# Designing a minibinder against TusC from Hahella

The target is the sulfurtransferase TusC from Hahella.

Target sequence: MSAKRLLFVFSNSPFGNALGAEGLDAVLAASVFDQDVTLIFQLDGIYQLMKDGDTADIGIKDHRKGFKALEMYGVDTILVDAMDMEARGITESQLAIPAQPVDRTKITETIHQADAIFTF

Starting minibinder: SLVFKMLREMKKIWRETDDPEDILKQFEELYQELEEEAKEEGDPELVERLRRTYLILLIIFFIVASEANQ

Here is the predicted structure of the unmutated complex.
């Protein structure tokens, strides 16, 4: 039995929708099956990984703390589009978890190698 | 939370059970038990989160298991 390559792509801002929280739950569900799991954050999806300072949210759950749990579930391939980071003025130190900035060629190759792709 | 409990127990089922039909049956039984618990807690967001997470888990289960249909 060969491992499937499961790819989860986060492209949407965490604000004004539940797609980031749904994507986190999907990644966690995938961890059940001991497959190769890769995450890509691109476009406004990068904001889902941003650290916040000690800010109180007004009734809004902060799903970004849930992404820290990914290490406990064996998800260790987290890619972020380097051009999208640069365009937004985001540095690696601003991310809540370790993520590897990559160029668009690596993104394209990762998509082509995936056995299944989920978008958020 | 009940979502993490569901996933933790399903990971055990996946690892300890060889028959895909038996795995699916145990997933369904576990999910129904936890959905009932969430309803008793009176937390409709938790009920919906369990449901969405379970549906995605099933999709992934069938992707992972489907190659053996030949």
């Amino acid at each position: 039995m060969s491992a499937k390559r499961l790819l989860f792509v986060f492209s949407n801002s965490p604000f004004g929708n539940a797609l980031g929280a749904e994507g986190l739950d999907a990644v966690l569900a995938a961890s059940v099956f001991d497959q190769d799991v890769t995450l890509i954050f691109q476009l406004d999806g990068i904001y889902q990984l941003m650290k916040d300072g000690d800010t109180a949210d007004i009734g809004i759950k902060d799903h970004r703390k849930g992404f820290k749990a990914l290490e406990m579930y064996g998800v260790d391939t987290i890619l972020v589009d380097a051009m999208d980071m640069e365009a937004r003025g985001i540095t690696e130190s601003q991310l809540a978890i370790p993520a590897q900035p990559v160029d668009r060629t690596k993104i394209t190759e990762t998509i082509h190698q995936a056995d299944a792709i989920f978008t958020f | 939370s009940l979502v993490f409990k569901m996933l933790r127990e399903m990971k055990k089922i996946w690892r300890e059970t060889d028959d895909p039909e038996d795995i699916l049956k145990q997933f369904e039984e576990l999910y129904q038990e936890l959905e009932e618990e969430a309803k008793e807690e009176g937390d409709p967001e938790l009920v919906e989160r369990l449901r969405r997470t379970y549906l995605i888990l099933l999709i992934i289960f069938f992707i992972v298991a489907s190659e053996a249909n030949q």

Every structure and every binding effect described here was computed; nothing was measured in a laboratory.

## 1. L7->V, R52->A and V64->S

This variant was predicted to bind more weakly than the starting design, which stayed the current lead. L7, on the binder's first helix, had touched the target's L28, A29 and V32; the shorter V7 kept only L28. On the third helix, R52 had paired its charge with the target's E22, and A52 made no lasting contact. V64, also on helix 3, had rested on the target's Q35, while S64 hydrogen-bonded to it and touched F33. The lost charge pair probably contributed, though the three mutations were not separated.

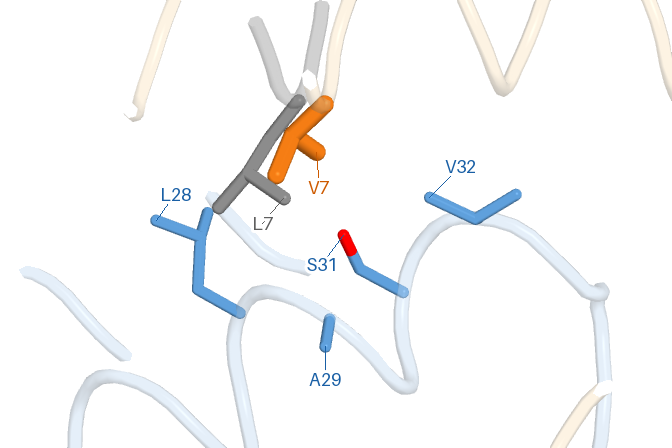
Close-up of L7->V, with the old side chain gray, the new one orange and the target's L28, A29, S31 and V32 blue. Throughout, dashed lines are the polar contacts of just the one model drawn; only those that persist from model to model count as bonds in the text.

## 2. I56->F, L57->I and E67->G

Predicted binding was stronger, and this variant became the current lead. All three positions lie on the binder's helix 3. I56 had touched the target's A26; F56 kept that contact and reached F120 as well. I57 held on to V32 and F33, as L57 had, and added A29. G67 gave up a salt bridge with the target's K4, so that charge pair seems to have been dispensable in this combination. The wider nonpolar contact may explain the gain, but no single mutation can claim it.

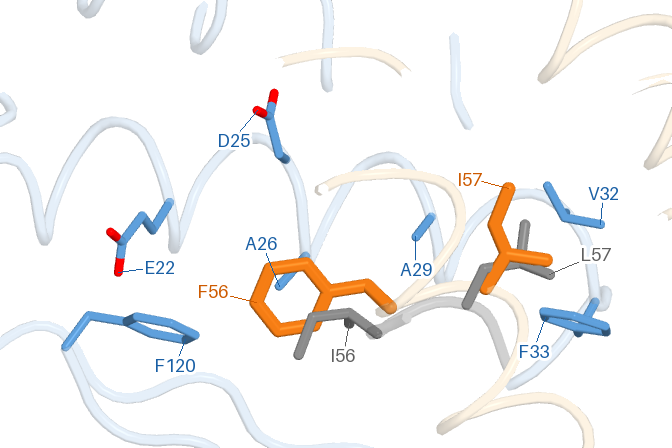
Close-up of L57->I and I56->F beside the target's E22, D25, A26, A29, V32, F33 and F120.

## 3. R52->N, F61->M and V64->S

This variant scored far below the current lead and was dropped. In the lead, R52 lay against the target's E22 and formed a salt bridge with D25; uncharged N52 hardly met E22. F61, further along helix 3, had covered the target's F33, a contact M61 did not hold. S64 hydrogen-bonded to Q35 and to the backbone of S2. The whole binder also shifted, and W14 on helix 1 lost its hydrogen bond to the backbone of F33. Losing the positive charge beside two acidic residues is a likely part of the cause.

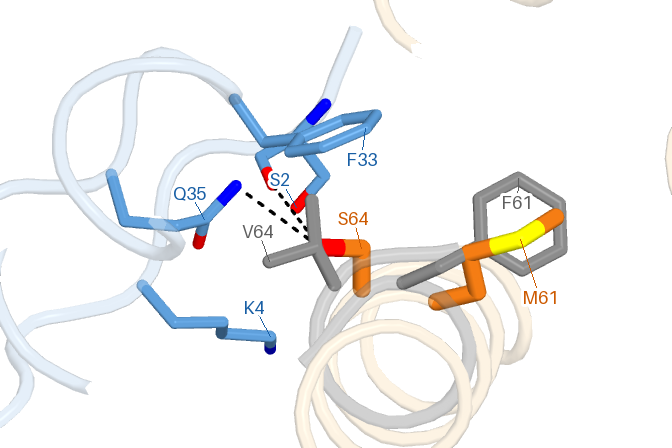
Close-up of V64->S and F61->M beside the target's S2, K4, F33 and Q35.

## 4. F56->Y, V64->L and Q70->N

Predicted binding was essentially unchanged, so the current lead stayed in place. On helix 3, Y56 kept the target's A26 and F120, added F118, and formed a hydrogen bond with E22. L64 still covered Q35 and spread to K4 and F33. Position 70, in the loop at the binder's end, touched nothing before or after. The extra contacts brought no predicted benefit. Y56 probably did little harm because it kept the aromatic ring.

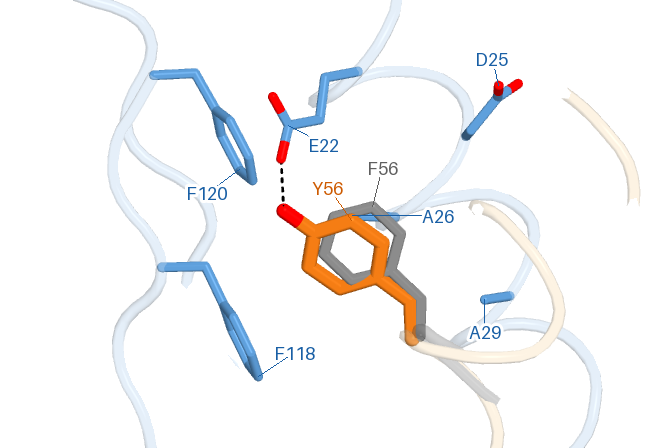
Close-up of F56->Y beside the target's E22, D25, A26, A29, F118 and F120.

## 5. L7->V, K11->L and F27->Y

This variant was predicted to weaken binding, and the current lead was kept. On helix 1, V7 touched the target's L28 and V32, where L7 in the lead had touched L28 alone. L11 stayed against V32, as K11 had, but without the positive charge. On helix 2, Y27 still covered F33. The one listed loss was the contact between the binder's W14 and the target's V32. These contacts do not really account for the drop.

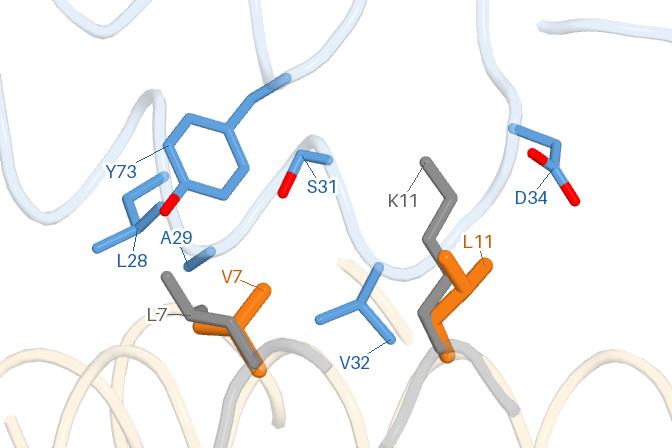
Close-up of L7->V and K11->L beside the target's L28, A29, S31, V32, D34 and Y73.

## 6. R49->E, I57->M and I60->W

Predicted binding was far weaker, and the variant was set aside. All three positions are on helix 3. In the lead, R49 formed a salt bridge with the target's D25, I57 lay against A29, V32 and F33, and I60 met A29, A30 and F33. For the variant, the model gave no trustworthy placement, so its new contacts cannot be read. E49 would bring a negative charge towards acidic D25, and repulsion there is a plausible contributor.

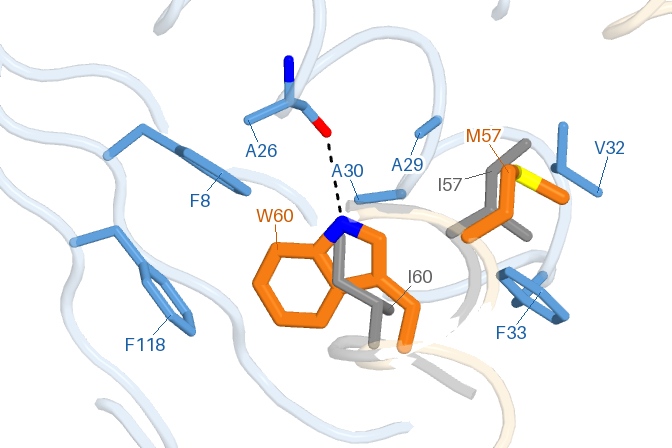
Close-up of I60->W and I57->M beside the target's F8, A26, A29, A30, V32, F33 and F118.

## 7. L7->R, R52->K and F61->L

The variant scored below the current lead, which carried on unchanged. R7, on helix 1, touched the target's L28 and V32 despite its charge. On helix 3, K52 made a salt bridge with E22, whereas R52 had bridged to D25 while lying against E22. L61 kept the contact with F33. Elsewhere, the binder's F4 lost L28 and its I57 lost V32. A charged side chain among the target's nonpolar L28 and V32 is one possible cost.

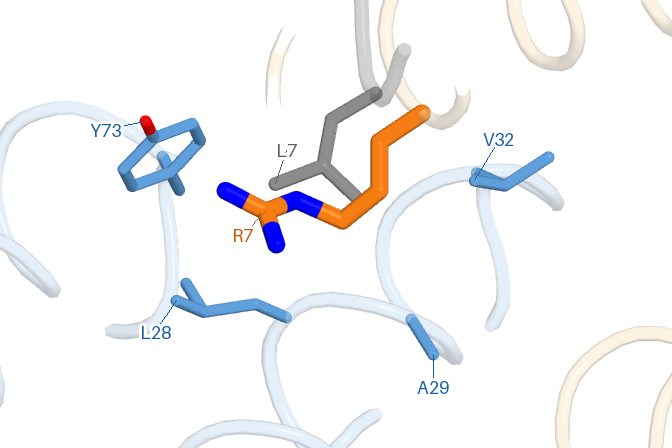
Close-up of L7->R beside the target's L28, A29, V32 and Y73.

## 8. F4->M, R52->K and F61->H

This variant, too, was predicted to bind more weakly, leaving the current lead as it was. F4, near the start of helix 1, had touched the target's L28 and Y73; M4 kept only Y73. K52 stayed against E22 and bridged to it, giving up the salt bridge with D25. H61 still covered F33. The binder's I63 also lost its contact with F118. Most contacts survived in some form, so the cause remains unclear.

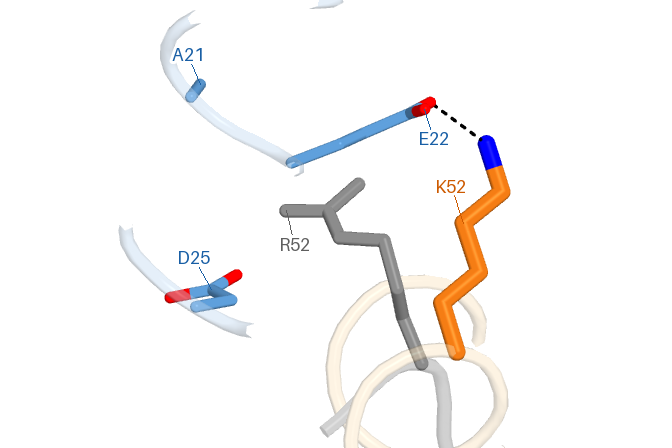
Close-up of R52->K beside the target's A21, E22 and D25.

## 9. F4->D, R49->K and I60->Y

Predicted binding was far weaker, and none of these mutations was carried forward. D4 hydrogen-bonded to the target's Y73 but lost L28. K49 kept the salt bridge with D25, without the broader contact R49 had made. Y60 touched more of the target than I60 had, including F8, A26 and F118, and hydrogen-bonded to the backbone of A26. Meanwhile, the binder's I63 lost A116 and F118. Perhaps the bulkier, more polar Y60 suited this nonpolar surface poorly, despite its longer list of contacts.

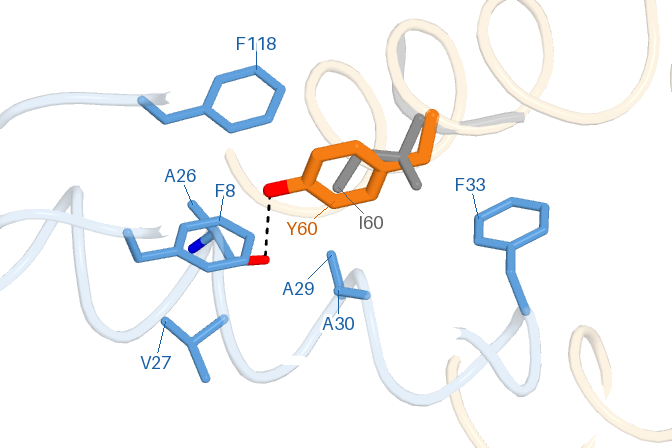
Close-up of I60->Y beside the target's F8, A26, V27, A29, A30, F33 and F118.

## 10. F4->N, M10->I and T53->I

This variant was predicted to strengthen binding and replaced the current lead. On helix 1, N4 made only slight contact with the target's Y73, giving up L28, while I10 held the same place against V32 as M10. On helix 3, I53 settled against D25, which T53 had only grazed. The binder's L7 gained V32 and Y73, and its I60 gained L6. The firmer nonpolar contacts may have outweighed those lost at position 4, but the mutations were tested only together.

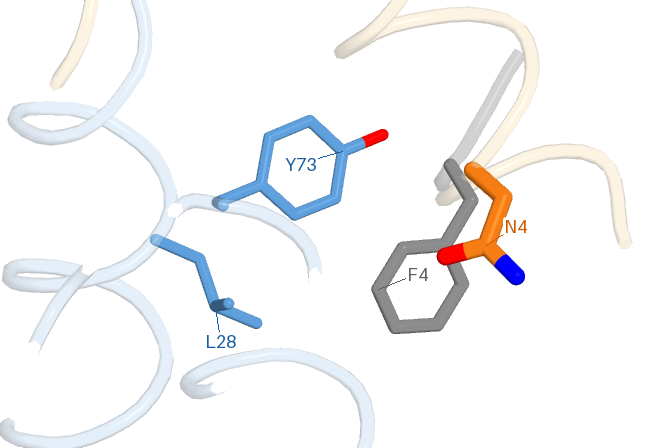
Close-up of F4->N beside the target's L28 and Y73.

## 11. R15->K, R52->E and F61->L

The variant scored far below the new lead, which was retained. R15, on helix 1, had formed a salt bridge with the target's D34; K15 came near D34 without a firm contact. On helix 3, E52 lost both E22 and D25, while L61 still covered F33. The binder's I63 also lost A116. Swapping a positive charge for a negative one beside E22 and D25 probably caused repulsion.

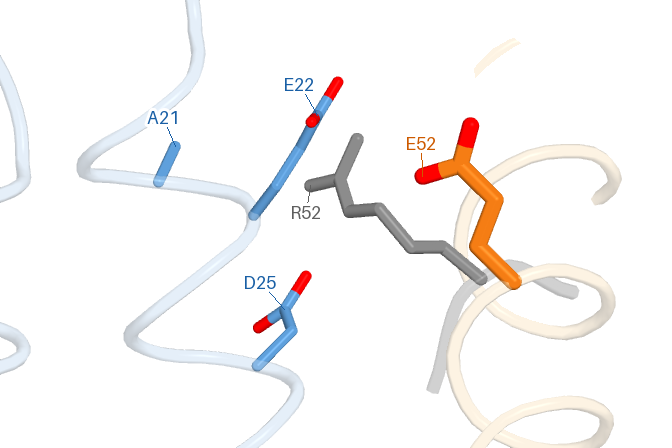
Close-up of R52->E beside the target's A21, E22 and D25.

## 12. R52->Y, I60->F and I63->T

Predicted binding was far weaker, so the current lead remained. Y52 still lay against the target's E22 but had no charge to pair with D25. F60 kept all of I60's contacts and added F8 and A29. T63, one turn further along helix 3, lost A116 and F118 and only brushed K4. A small, partly polar side chain probably filled that nonpolar spot poorly.

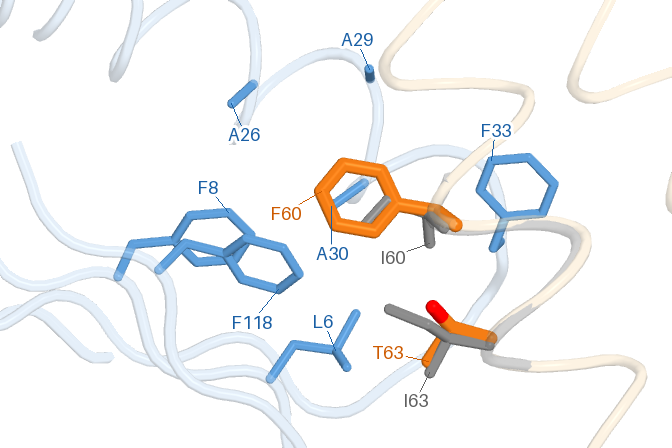
Close-up of I60->F and I63->T beside the target's L6, F8, A26, A29, A30, F33 and F118.

## 13. N4->S, L7->R and R15->K

This variant was predicted to bind more weakly and was not kept. All three positions are on helix 1. S4 touched nothing, though N4 had done little more. R7 kept the target's L28 but lost V32 and Y73, and K15 no longer held the salt bridge with D34. The binder's R52 lost its salt bridge with D25 as well. The weakened charge pairing offers a partial explanation.

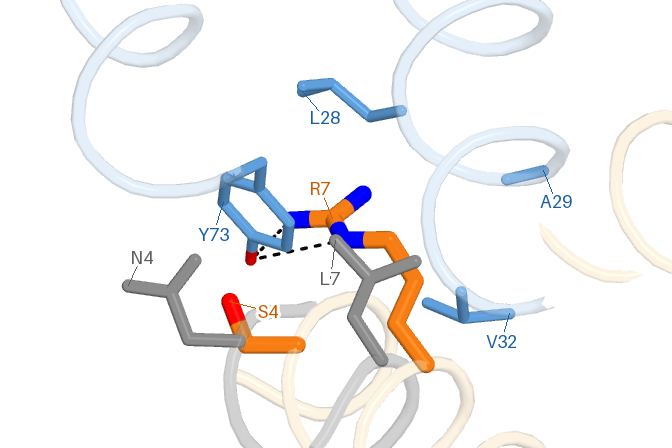
Close-up of L7->R and N4->S beside the target's L28, A29, V32 and Y73.

## 14. Y31->F, I53->V and F56->I

Predicted binding fell far below that of the current lead, which stayed. Position 31, on helix 2, met no target residue in either form, and V53 kept I53's contact with D25. I56 held A26 and gained A29, but lost the target's F120. The loss of the aromatic ring at position 56 is the likeliest cause visible in the contacts, though it was not tested alone.

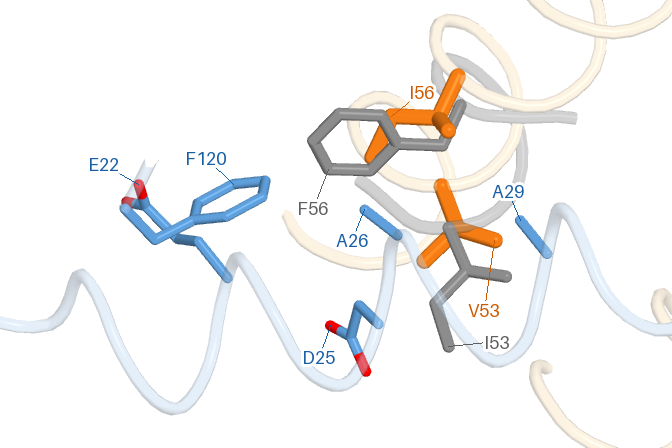
Close-up of F56->I and I53->V beside the target's E22, D25, A26, A29 and F120.

## 15. R8->N, F56->S and I57->R

This variant was predicted to weaken binding greatly, and the lead did not change. R8, on helix 1, had made no steady contact. On helix 3, F56 had covered the target's A26 and F120, and I57 had covered A29 and F33. With S56 and R57 in place, the predicted position of the binder was too uncertain to interpret. Polar and charged side chains probably suited this nonpolar patch badly.

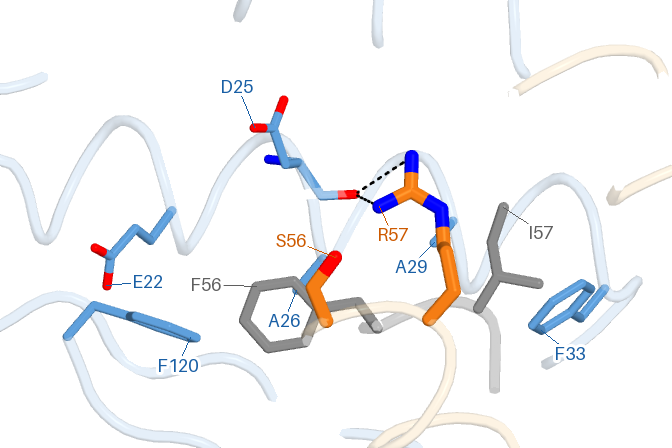
Close-up of I57->R and F56->S beside the target's E22, D25, A26, A29, F33 and F120.

## 16. R15->H, F56->Y and F61->Y

Predicted binding was about level with the current lead, which was kept. H15 replaced the salt bridge to the target's D34 with a hydrogen bond. Y56 held A26 and F120, added F118, and hydrogen-bonded to E22. Y61 still covered F33. Both helix 3 mutations retained an aromatic ring, which may be why they were tolerated.

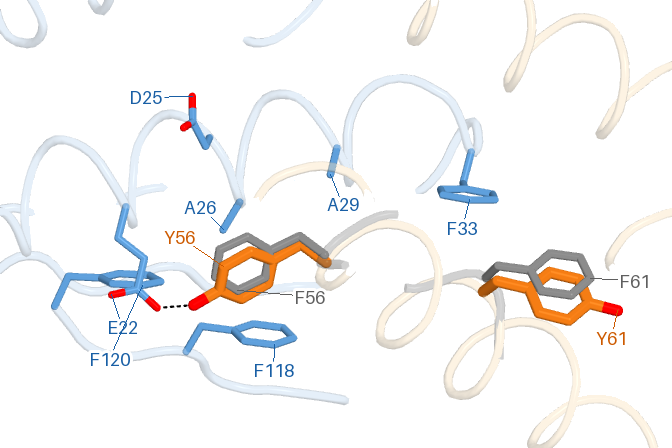
Close-up of F56->Y and F61->Y beside the target's E22, D25, A26, A29, F33, F118 and F120.

## 17. K11->I, R49->K and R52->M

The variant was predicted to bind far more weakly, and the current lead stood. I11 stayed against the target's V32, and K49 kept both its contact and its salt bridge with D25. M52, by contrast, lost E22 and merely skimmed D25. The binder's I60 also lost L6 and F118. The missing positive charge at position 52 is a reasonable suspect.

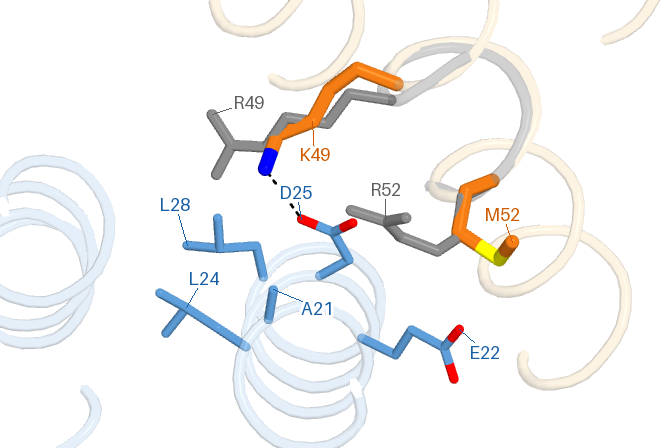
Close-up of R49->K and R52->M beside the target's A21, E22, L24, D25 and L28.

## The final design

The best design was the variant with F4->N, M10->I and T53->I, built on the earlier I56->F, L57->I and E67->G. It was predicted to bind far more tightly than the starting minibinder.

Final sequence: SLVNKMLREIKKIWRETDDPEDILKQFEELYQELEEEAKEEGDPELVERLRRIYLFILIIFFIVASGANQ

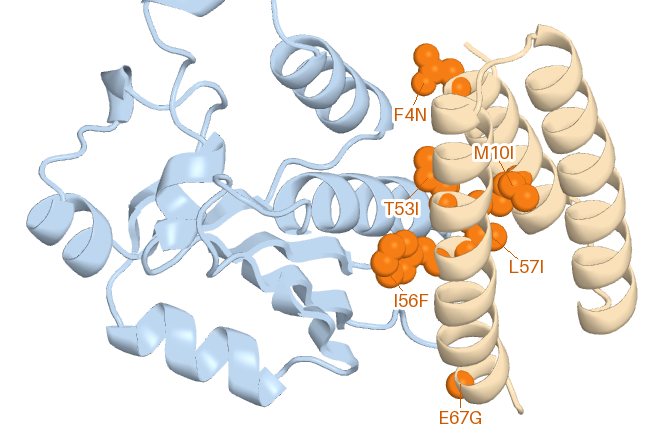
The whole final complex, with the target pale blue, the binder pale orange and the side chains that differ from the start shown as orange spheres.

## What this target wants from a binder

The predictions favor a nonpolar strip along helix 3 with positive charge beside it. At position 56, facing the target's A26 and F120, they favor an aromatic: F and Y fared alike, while variants with I or S fell far behind. I is the best-supported choice at 57 and 60. Larger side chains at 60 came with large losses even when they added contacts, though always alongside other mutations. I63 is worth keeping against A116 and F118. At 61, F or Y is favored over F33; variants with L, M or H did worse, again in combinations.

R52 is the most consistent charged position. Every variant that replaced it, even with K, was predicted to be weaker, which fits its place beside the target's acidic E22 and D25. R49 should probably stay too, since K preserved the salt bridge with D25 yet appeared only in much weaker variants. At 15, R or H is favored facing D34, with K less promising.

On helix 1, L7 is favored over V or R, and I10 suits V32. Position 4 needs no large nonpolar side chain, as N belonged to the best design. The salt bridge from E67 to K4 also appears expendable. Above all, the predictions advise against negative charge near E22 and D25, polar replacements in the helix 3 strip, and judging a mutation by how many contacts it adds.